# Shaping a minibinder against a Methylobacterium DUF2442 protein

The surface that the binder covers has two parts: a helix at the target's N-terminus, and a neighbouring patch of strands and loops. Both mix charged side chains with exposed tyrosine. The target is a DUF2442 domain-containing protein from Methylobacterium, and the binder is a 67-residue minibinder that faces it with three helices. Nothing here has been measured; every structure and outcome is a computed prediction.

Target sequence: MDEEDYALATARGQARANEPRAVGARYLSVPDTLVVTLSTGMELHVPVARIEGLAQAAAEDLHEIEVSPAGTGLHFPRLDADVYVPGLLAGITGSARWMARLPAAQAPAA

Starting binder: MRRIRARRFEDITVERALRFLRLVGDQKGVSDKEVDKLEQHVLRMVPEHKVDPKDMVTVIEIVENMV

Folding the sequences together gives this model.
């Protein structure tokens, strides 16, 4: 029944708790970058322009960031937008359609 | 989709969680039909006090692992 299914899903989620999780996040207006502090002690730096839902946001709306209790989600209250942290770790910053429209990530000299 | 009736913070939290679930499904290539099933599962569990509203993102991730 639902309680047994829930317990199994909870155990799977706890087993995945060893994967890198967000423990903090902040926005840097220069160079327009989302910085995610991971449970591994490393930082993930993602240009906001590559992130669906954030790319067109005013900088003032990007500074308030909530980290989900499990560290898998970031919520931007002023935008009512969410970001999936495991997706960022895999280089995925939006839907398949969004990703297909992104330019290749390169040094400034293309 | 417009079936969810807004209520105080609990309803807002549920709406955020469902939106997040669809975001995750899109990134994992899960069909809209499968995401709809997971949404129904989430909606059924919230009234049973099985879900801490602060942990809705974690619960949705756990539920998606059942698929």

Each trial makes one or more mutations in the best binder so far, called the parent, and compares the result with it.

## Trial 1

F20L+R44G+E61N: keep or toss, binding-wise? Toss; predicted binding worsens.

In the parent, binder Phe20 on helix 1 rests against target Gly73, Asp82 and Tyr84. Binder Arg44 on helix 2 only grazes target Asp2, and binder Glu61 on helix 3 has no lasting partner. The variant cannot be placed reliably, so its contacts are unknown. Losing the broad ring is a plausible cause, but three mutations share the result.

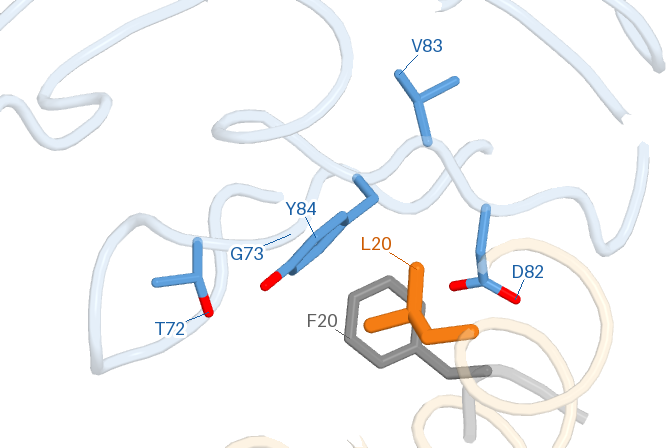
F20L near target Gly73, Asp82 and Tyr84, with the old side chain gray, the new one orange and target residues blue. Here and below, any dashes link polar atoms that lie close in one sampled model; a bond that most other predictions lack is treated as absent in the text.

## Trial 2

What is the net effect on binding when the parent becomes the R16Q+F20Y variant? A predicted net loss.

Binder Arg16, on helix 1, lies against target His75 and hydrogen-bonds to it. Glutamine is shorter and uncharged, while tyrosine adds a hydroxyl that needs room and a partner. Either could disturb the fit against the strands, but no dependable pose emerges to tell them apart.

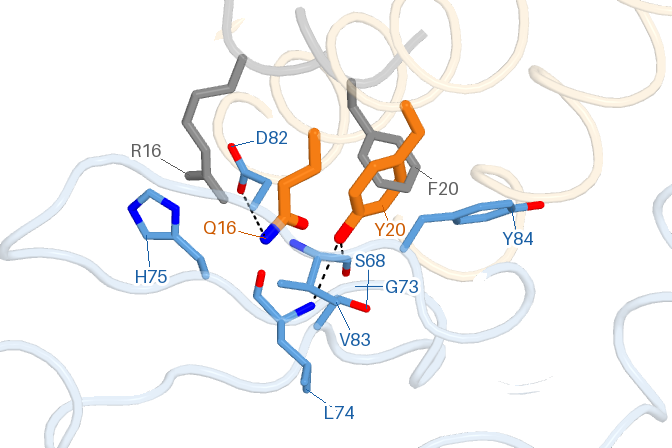
F20Y and R16Q with target Gly73, His75, Asp82 and Tyr84.

## Trial 3

What's the binding outcome of R19M+M45V+N65S? A predicted reduction.

Each helix has a contact at stake. Binder Arg19 forms a salt bridge with target Asp80, binder Met45 leans on target Tyr6, and binder Asn65 touches target Arg12 and hydrogen-bonds to target Arg16. Methionine cannot make a salt bridge, and valine and serine have less reach. The variant's placement is uncertain, and no single mutation can be blamed.

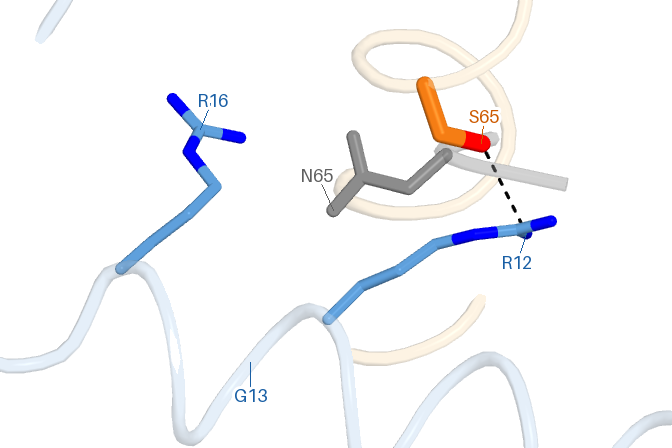
N65S beside target Arg12, Gly13 and Arg16.

## Trial 4

K28L+V51I: keep or toss, going by predicted binding? Either; it is about the same, and the parent stays.

Binder Lys28, on helix 1, touches target Tyr84 but sits near the like charge of target Arg16. Leucine removes that charge and nearly loses the tyrosine. In a binder loop, Ile51 reaches target Tyr6, where valine had no regular contact. Binder Phe20, Val57 and Glu64 also pick up target Val83, Ala70 and Arg16, respectively. Gains and losses may cancel.

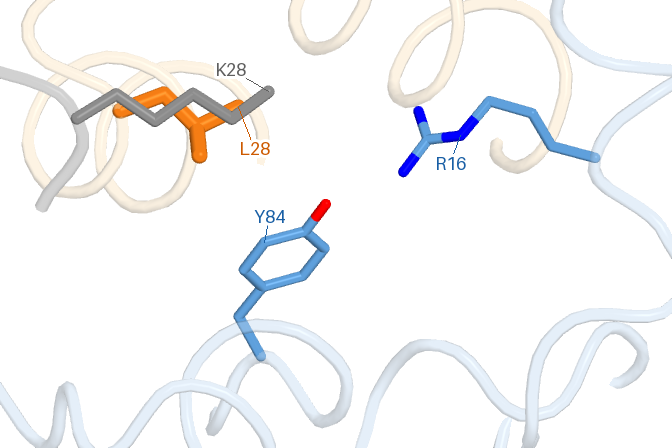
K28L with target Arg16 and Tyr84.

## Trial 5

What is the net effect on binding of giving the parent R44Q? None to speak of is predicted, so it is not carried forward.

Binder Arg44 hardly meets target Asp2, so its positive charge probably contributes little. The glutamine variant has no trustworthy pose, which leaves that explanation tentative.

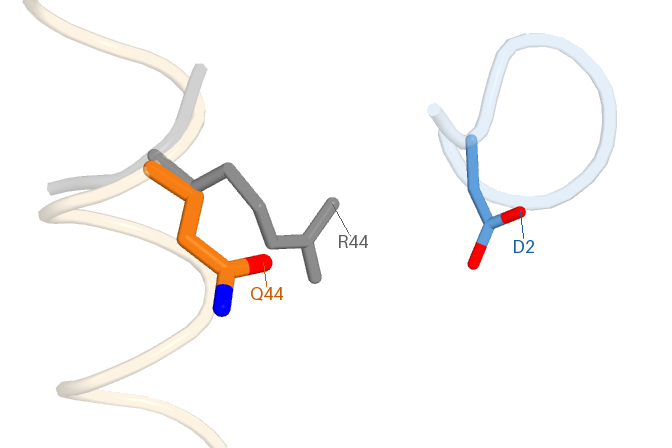
R44Q next to target Asp2.

## Trial 6

What's the binding outcome of F20I? The prediction is a reduction.

Here binder position 20 changes alone. Isoleucine is still hydrophobic, but it branches close to the backbone and lacks the flat face that phenylalanine lays over target Gly73, Asp82 and Tyr84. The variant's position is unresolved; the likely lesson is that hydrophobicity alone cannot replace the ring in this parent.

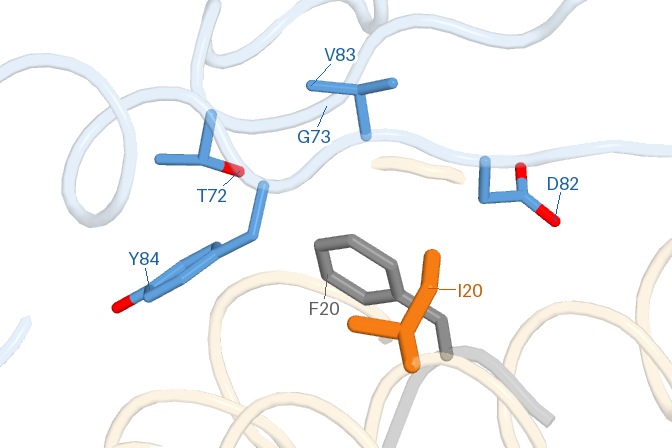
F20I facing target Gly73, Asp82 and Tyr84.

## Trial 7

F20N+D55E: keep or toss? Toss; binding is predicted to worsen.

Asparagine puts a small polar amide in place of the binder's ring, while Asp55 on binder helix 3 has no stable contact to lose. That points toward position 20, although the pair is not separated and the variant cannot be positioned with confidence.

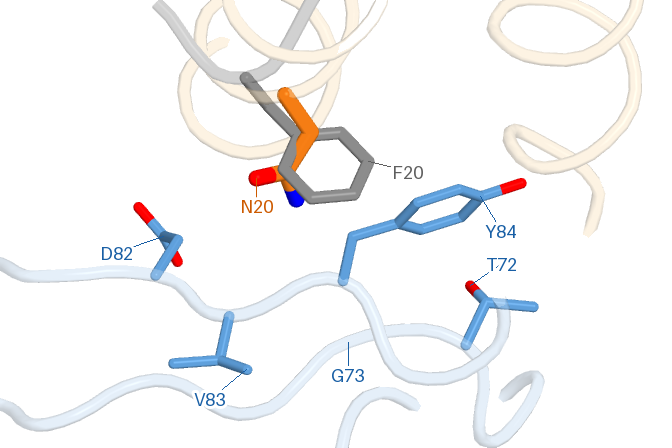
F20N facing target Gly73, Asp82 and Tyr84.

## Trial 8

What is the net effect on binding when the parent becomes R19E+E64D? A net loss is expected.

Reversing the charge of binder Arg19 would turn its attraction to target Asp80 into repulsion. On helix 3, binder Glu64 only brushes target Tyr84, and aspartate is shorter still. The charge reversal is the likelier culprit, but no reliable pose supports that inference.

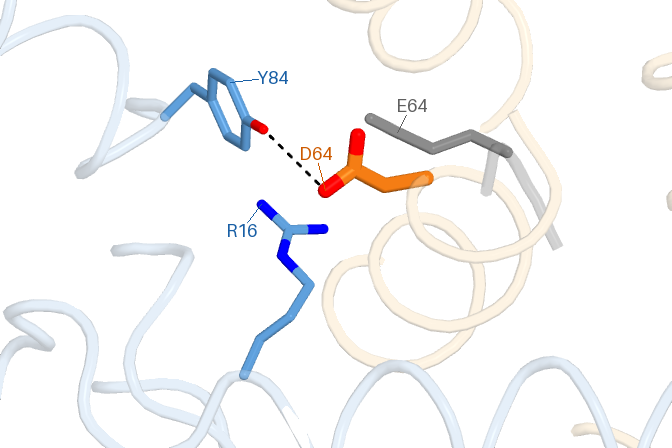
E64D with target Arg16 and Tyr84.

## Trial 9

What's the binding outcome of K37R+H41S+M45Y? A predicted improvement, and this variant becomes the parent.

All three sit on binder helix 2, opposite the target's acidic N-terminal helix. Arg37 forms a salt bridge with target Asp5, where lysine had no consistent partner. His41 scarcely reached target Asp2, whereas Ser41 hydrogen-bonds to both Asp2 and Asp5. Tyr45 takes over methionine's contact with target Tyr6.

The pose also shifts. Binder Met66 now touches target Tyr6 and hydrogen-bonds through its backbone to target Arg12, while binder Ile62 leaves target Ala9. A positive charge and a hydroxyl should suit the aspartates, but the credit belongs to the set.

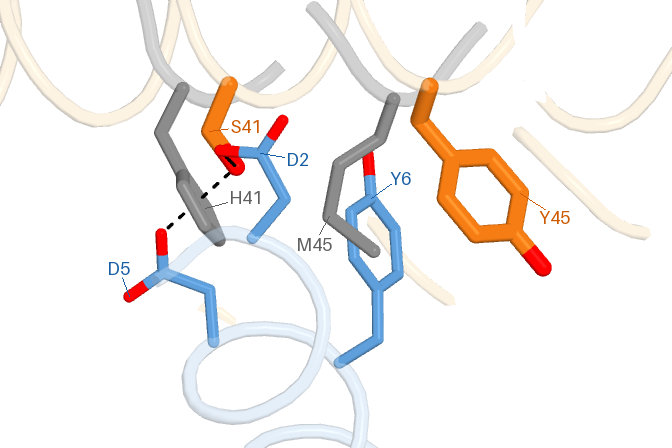
H41S and M45Y with target Asp2, Asp5 and Tyr6.

## Trial 10

E61D: keep or toss, binding-wise? Keep; predicted binding improves, making this the new parent.

In the shifted pose, binder Glu61 rests on target Pro69. Aspartate, with the same charge and one carbon fewer, meets target Ala70 instead. Binder Lys28 gains a hydrogen bond to target Tyr84, while binder Arg16 loses a salt bridge with target Glu66 and binder Leu23 parts from target Val83. The shorter acid may fit this loop better, though these mixed changes do not fully explain the gain.

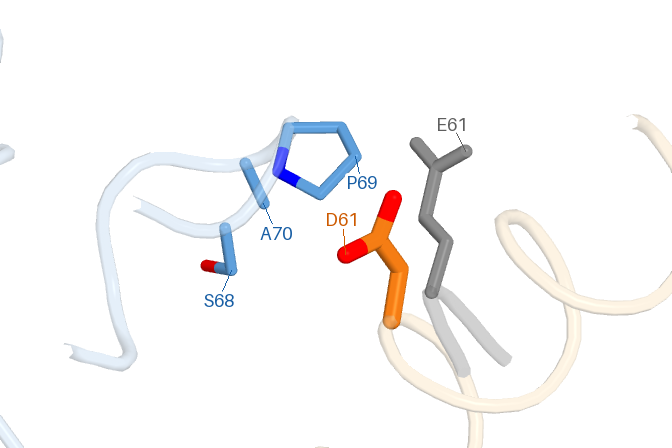
E61D beside target Ser68, Pro69 and Ala70.

## Trial 11

What is the net effect on binding when the parent becomes F20N+E64R? A predicted net gain, and both mutations are carried forward.

Binder Asn20 gives up the ring's contacts with target Gly73 and Tyr84, but stays against Asp82 and hydrogen-bonds to it. Binder Arg64 does what glutamate does in this parent, hydrogen-bonding to target Thr72 and lying along Thr72 and Tyr84. Binder Arg19 gains a salt bridge with target Asp82, and binder Asp61 a hydrogen bond to target Ser68. Binder Ser41 settles against target Asp5 but loses its bond to Asp2, and binder Asn65 slips off target Arg12.

F20N was also part of the unsuccessful trial 7. The shifted pose or the accompanying Arg64 may be what makes a polar residue workable here; neither mutation can claim the gain alone.

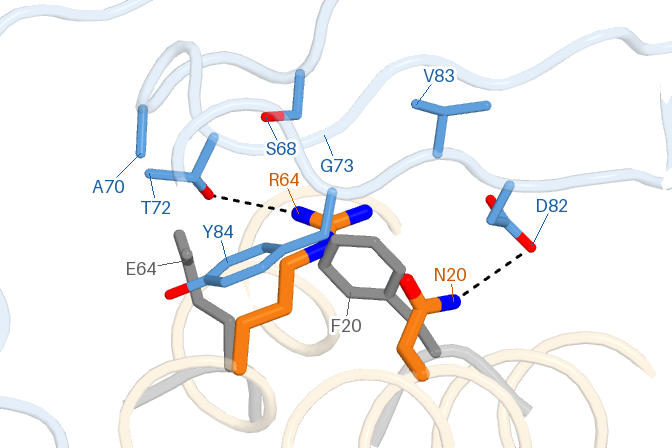
E64R and F20N with target Thr72, Gly73, Asp82 and Tyr84.

## Trial 12

What's the binding outcome of L23H+R44Q+R64Q? A large predicted reduction.

Binder Leu23, on helix 1, sits against target Asp82, which histidine only skims. Binder Asn20 loses both its hydrogen bond and its contact with that aspartate, and binder Gln27 leaves target Tyr84. Binder Gln44 still touches target Asp2, and Gln64 retains arginine's contacts. Disruption around Asp82 is a likely cause, but removing two positive charges near an acidic surface may also matter.

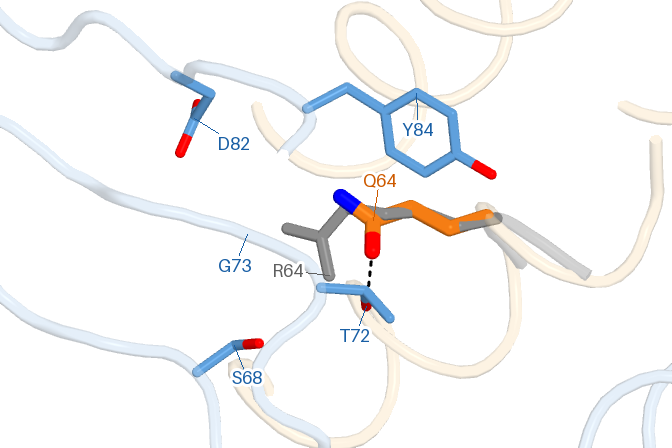
R64Q with target Thr72, Asp82 and Tyr84.

## Trial 13

D26E: keep or toss, going by predicted binding? Either; it is essentially unaffected, so the parent stands.

Binder Asp26, on helix 1, has no persistent contact. Glutamate keeps the charge and just reaches target Ser95, apparently too lightly to matter.

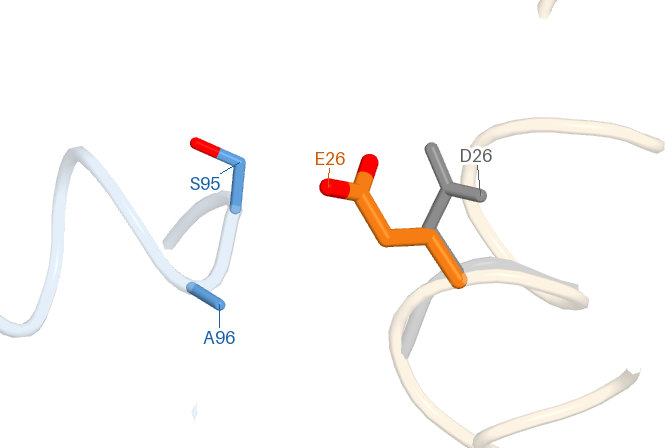
D26E near target Ser95 and Ala96.

## Trial 14

What is the net effect on binding of G29E+D55K? No net effect is predicted, and the parent is retained.

Binder position 29 lies in a loop and position 55 on helix 3. Neither engages the target steadily before or after, which probably explains why these charge changes are tolerated.

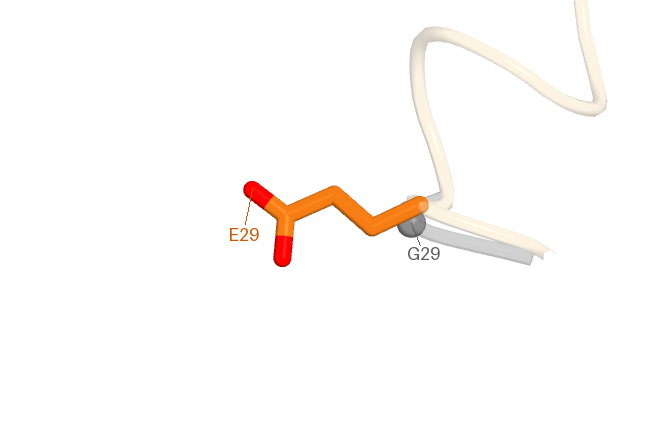
G29E, with no target residue close enough to be drawn.

## Trial 15

What's the binding outcome of Y45F? No meaningful shift is predicted, so tyrosine stays.

Phenylalanine at binder position 45 rests on target Tyr6 just as tyrosine does. The hydroxyl appears dispensable for this contact.

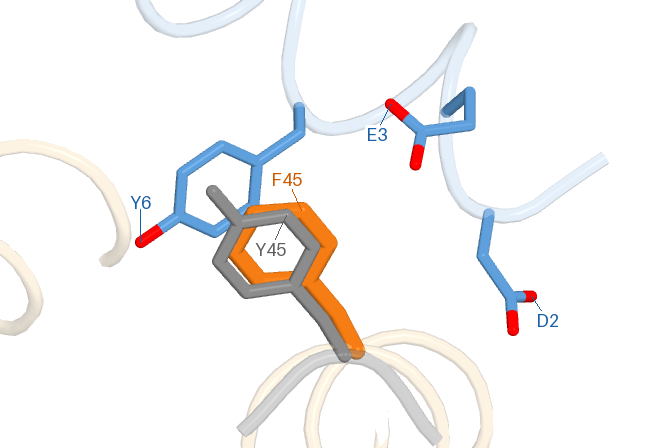
Y45F with target Asp2, Glu3 and Tyr6.

## Trial 16

R64N: keep or toss, binding-wise? Toss; modelled binding worsens.

Binder Asn64 still hydrogen-bonds to target Thr72 and touches Tyr84, but no longer lies along Thr72. Binder Gln27 also loses target Tyr84. New hydrogen bonds, from binder Ser41 to target Asp2 and from binder Asp61 to the backbone of target Thr72, do not compensate. Arginine's length, its charge or both seem to count.

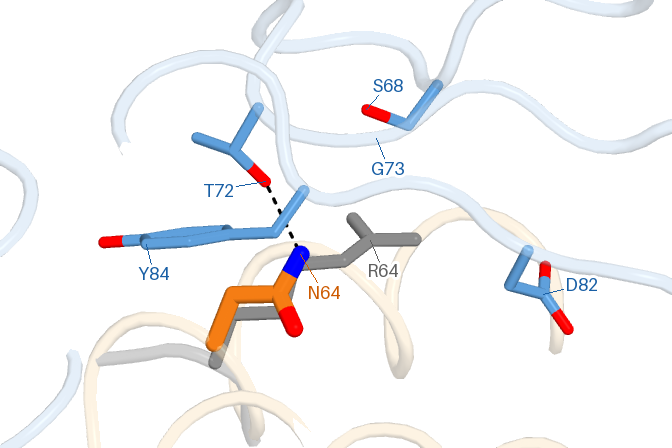
R64N with target Thr72, Asp82 and Tyr84.

## The best design

The best design comes from trial 11 and carries F20N+K37R+H41S+M45Y+E61D+E64R. It is predicted to bind far better than the starting binder, with a confidently modelled interface.

Final binder: MRRIRARRFEDITVERALRNLRLVGDQKGVSDKEVDRLEQSVLRYVPEHKVDPKDMVTVIDIVRNMV

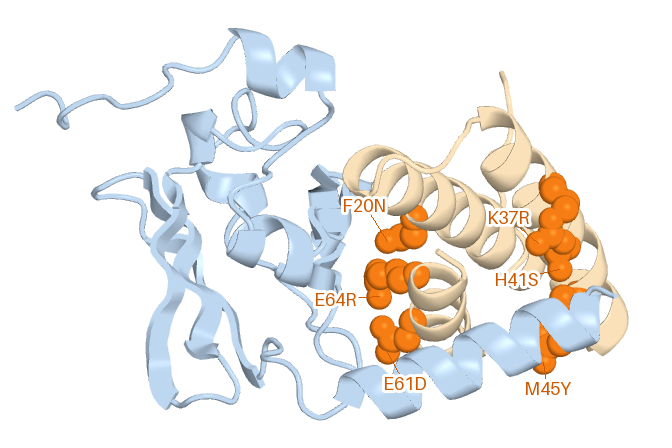
The whole final complex, with the target pale blue, the binder pale orange and side chains that differ from the start as orange spheres.

## What this target wants

Against the strands, the predictions favor positive charges and hydrogen-bond donors around target Asp80 and Asp82. Binder Arg19 bridges both, while binder Arg16 and Asn20 engage Asp82 with Leu23 alongside. Binder Val24, Gln27 and Lys28 cover target Tyr84. Position 20 depends on context: phenylalanine fares best in the starting binder, and asparagine works in the shifted pose with Arg64.

Along the target's N-terminal helix, the favored combination is a positive side chain at binder position 37 and a small hydroxyl at 41 for target Asp5, with either tyrosine or phenylalanine at 45 for target Tyr6. Binder residues 65 to 67 add hydrogen bonds to target Arg12 and Arg16, mostly through their backbone.

At the target loop from Ser68 to Thr72, the predictions prefer a short acid at binder position 61 and a long, positive arginine at 64. Binder positions 26, 29 and 55 appear tolerant of the changes tried.

The predictions argue against asparagine at binder position 64, and against isoleucine at 20 in the starting binder. Less certainly, because those mutations came in groups, they advise against giving up binder Arg16, Arg19 or Leu23, which face the target's strands around Asp82.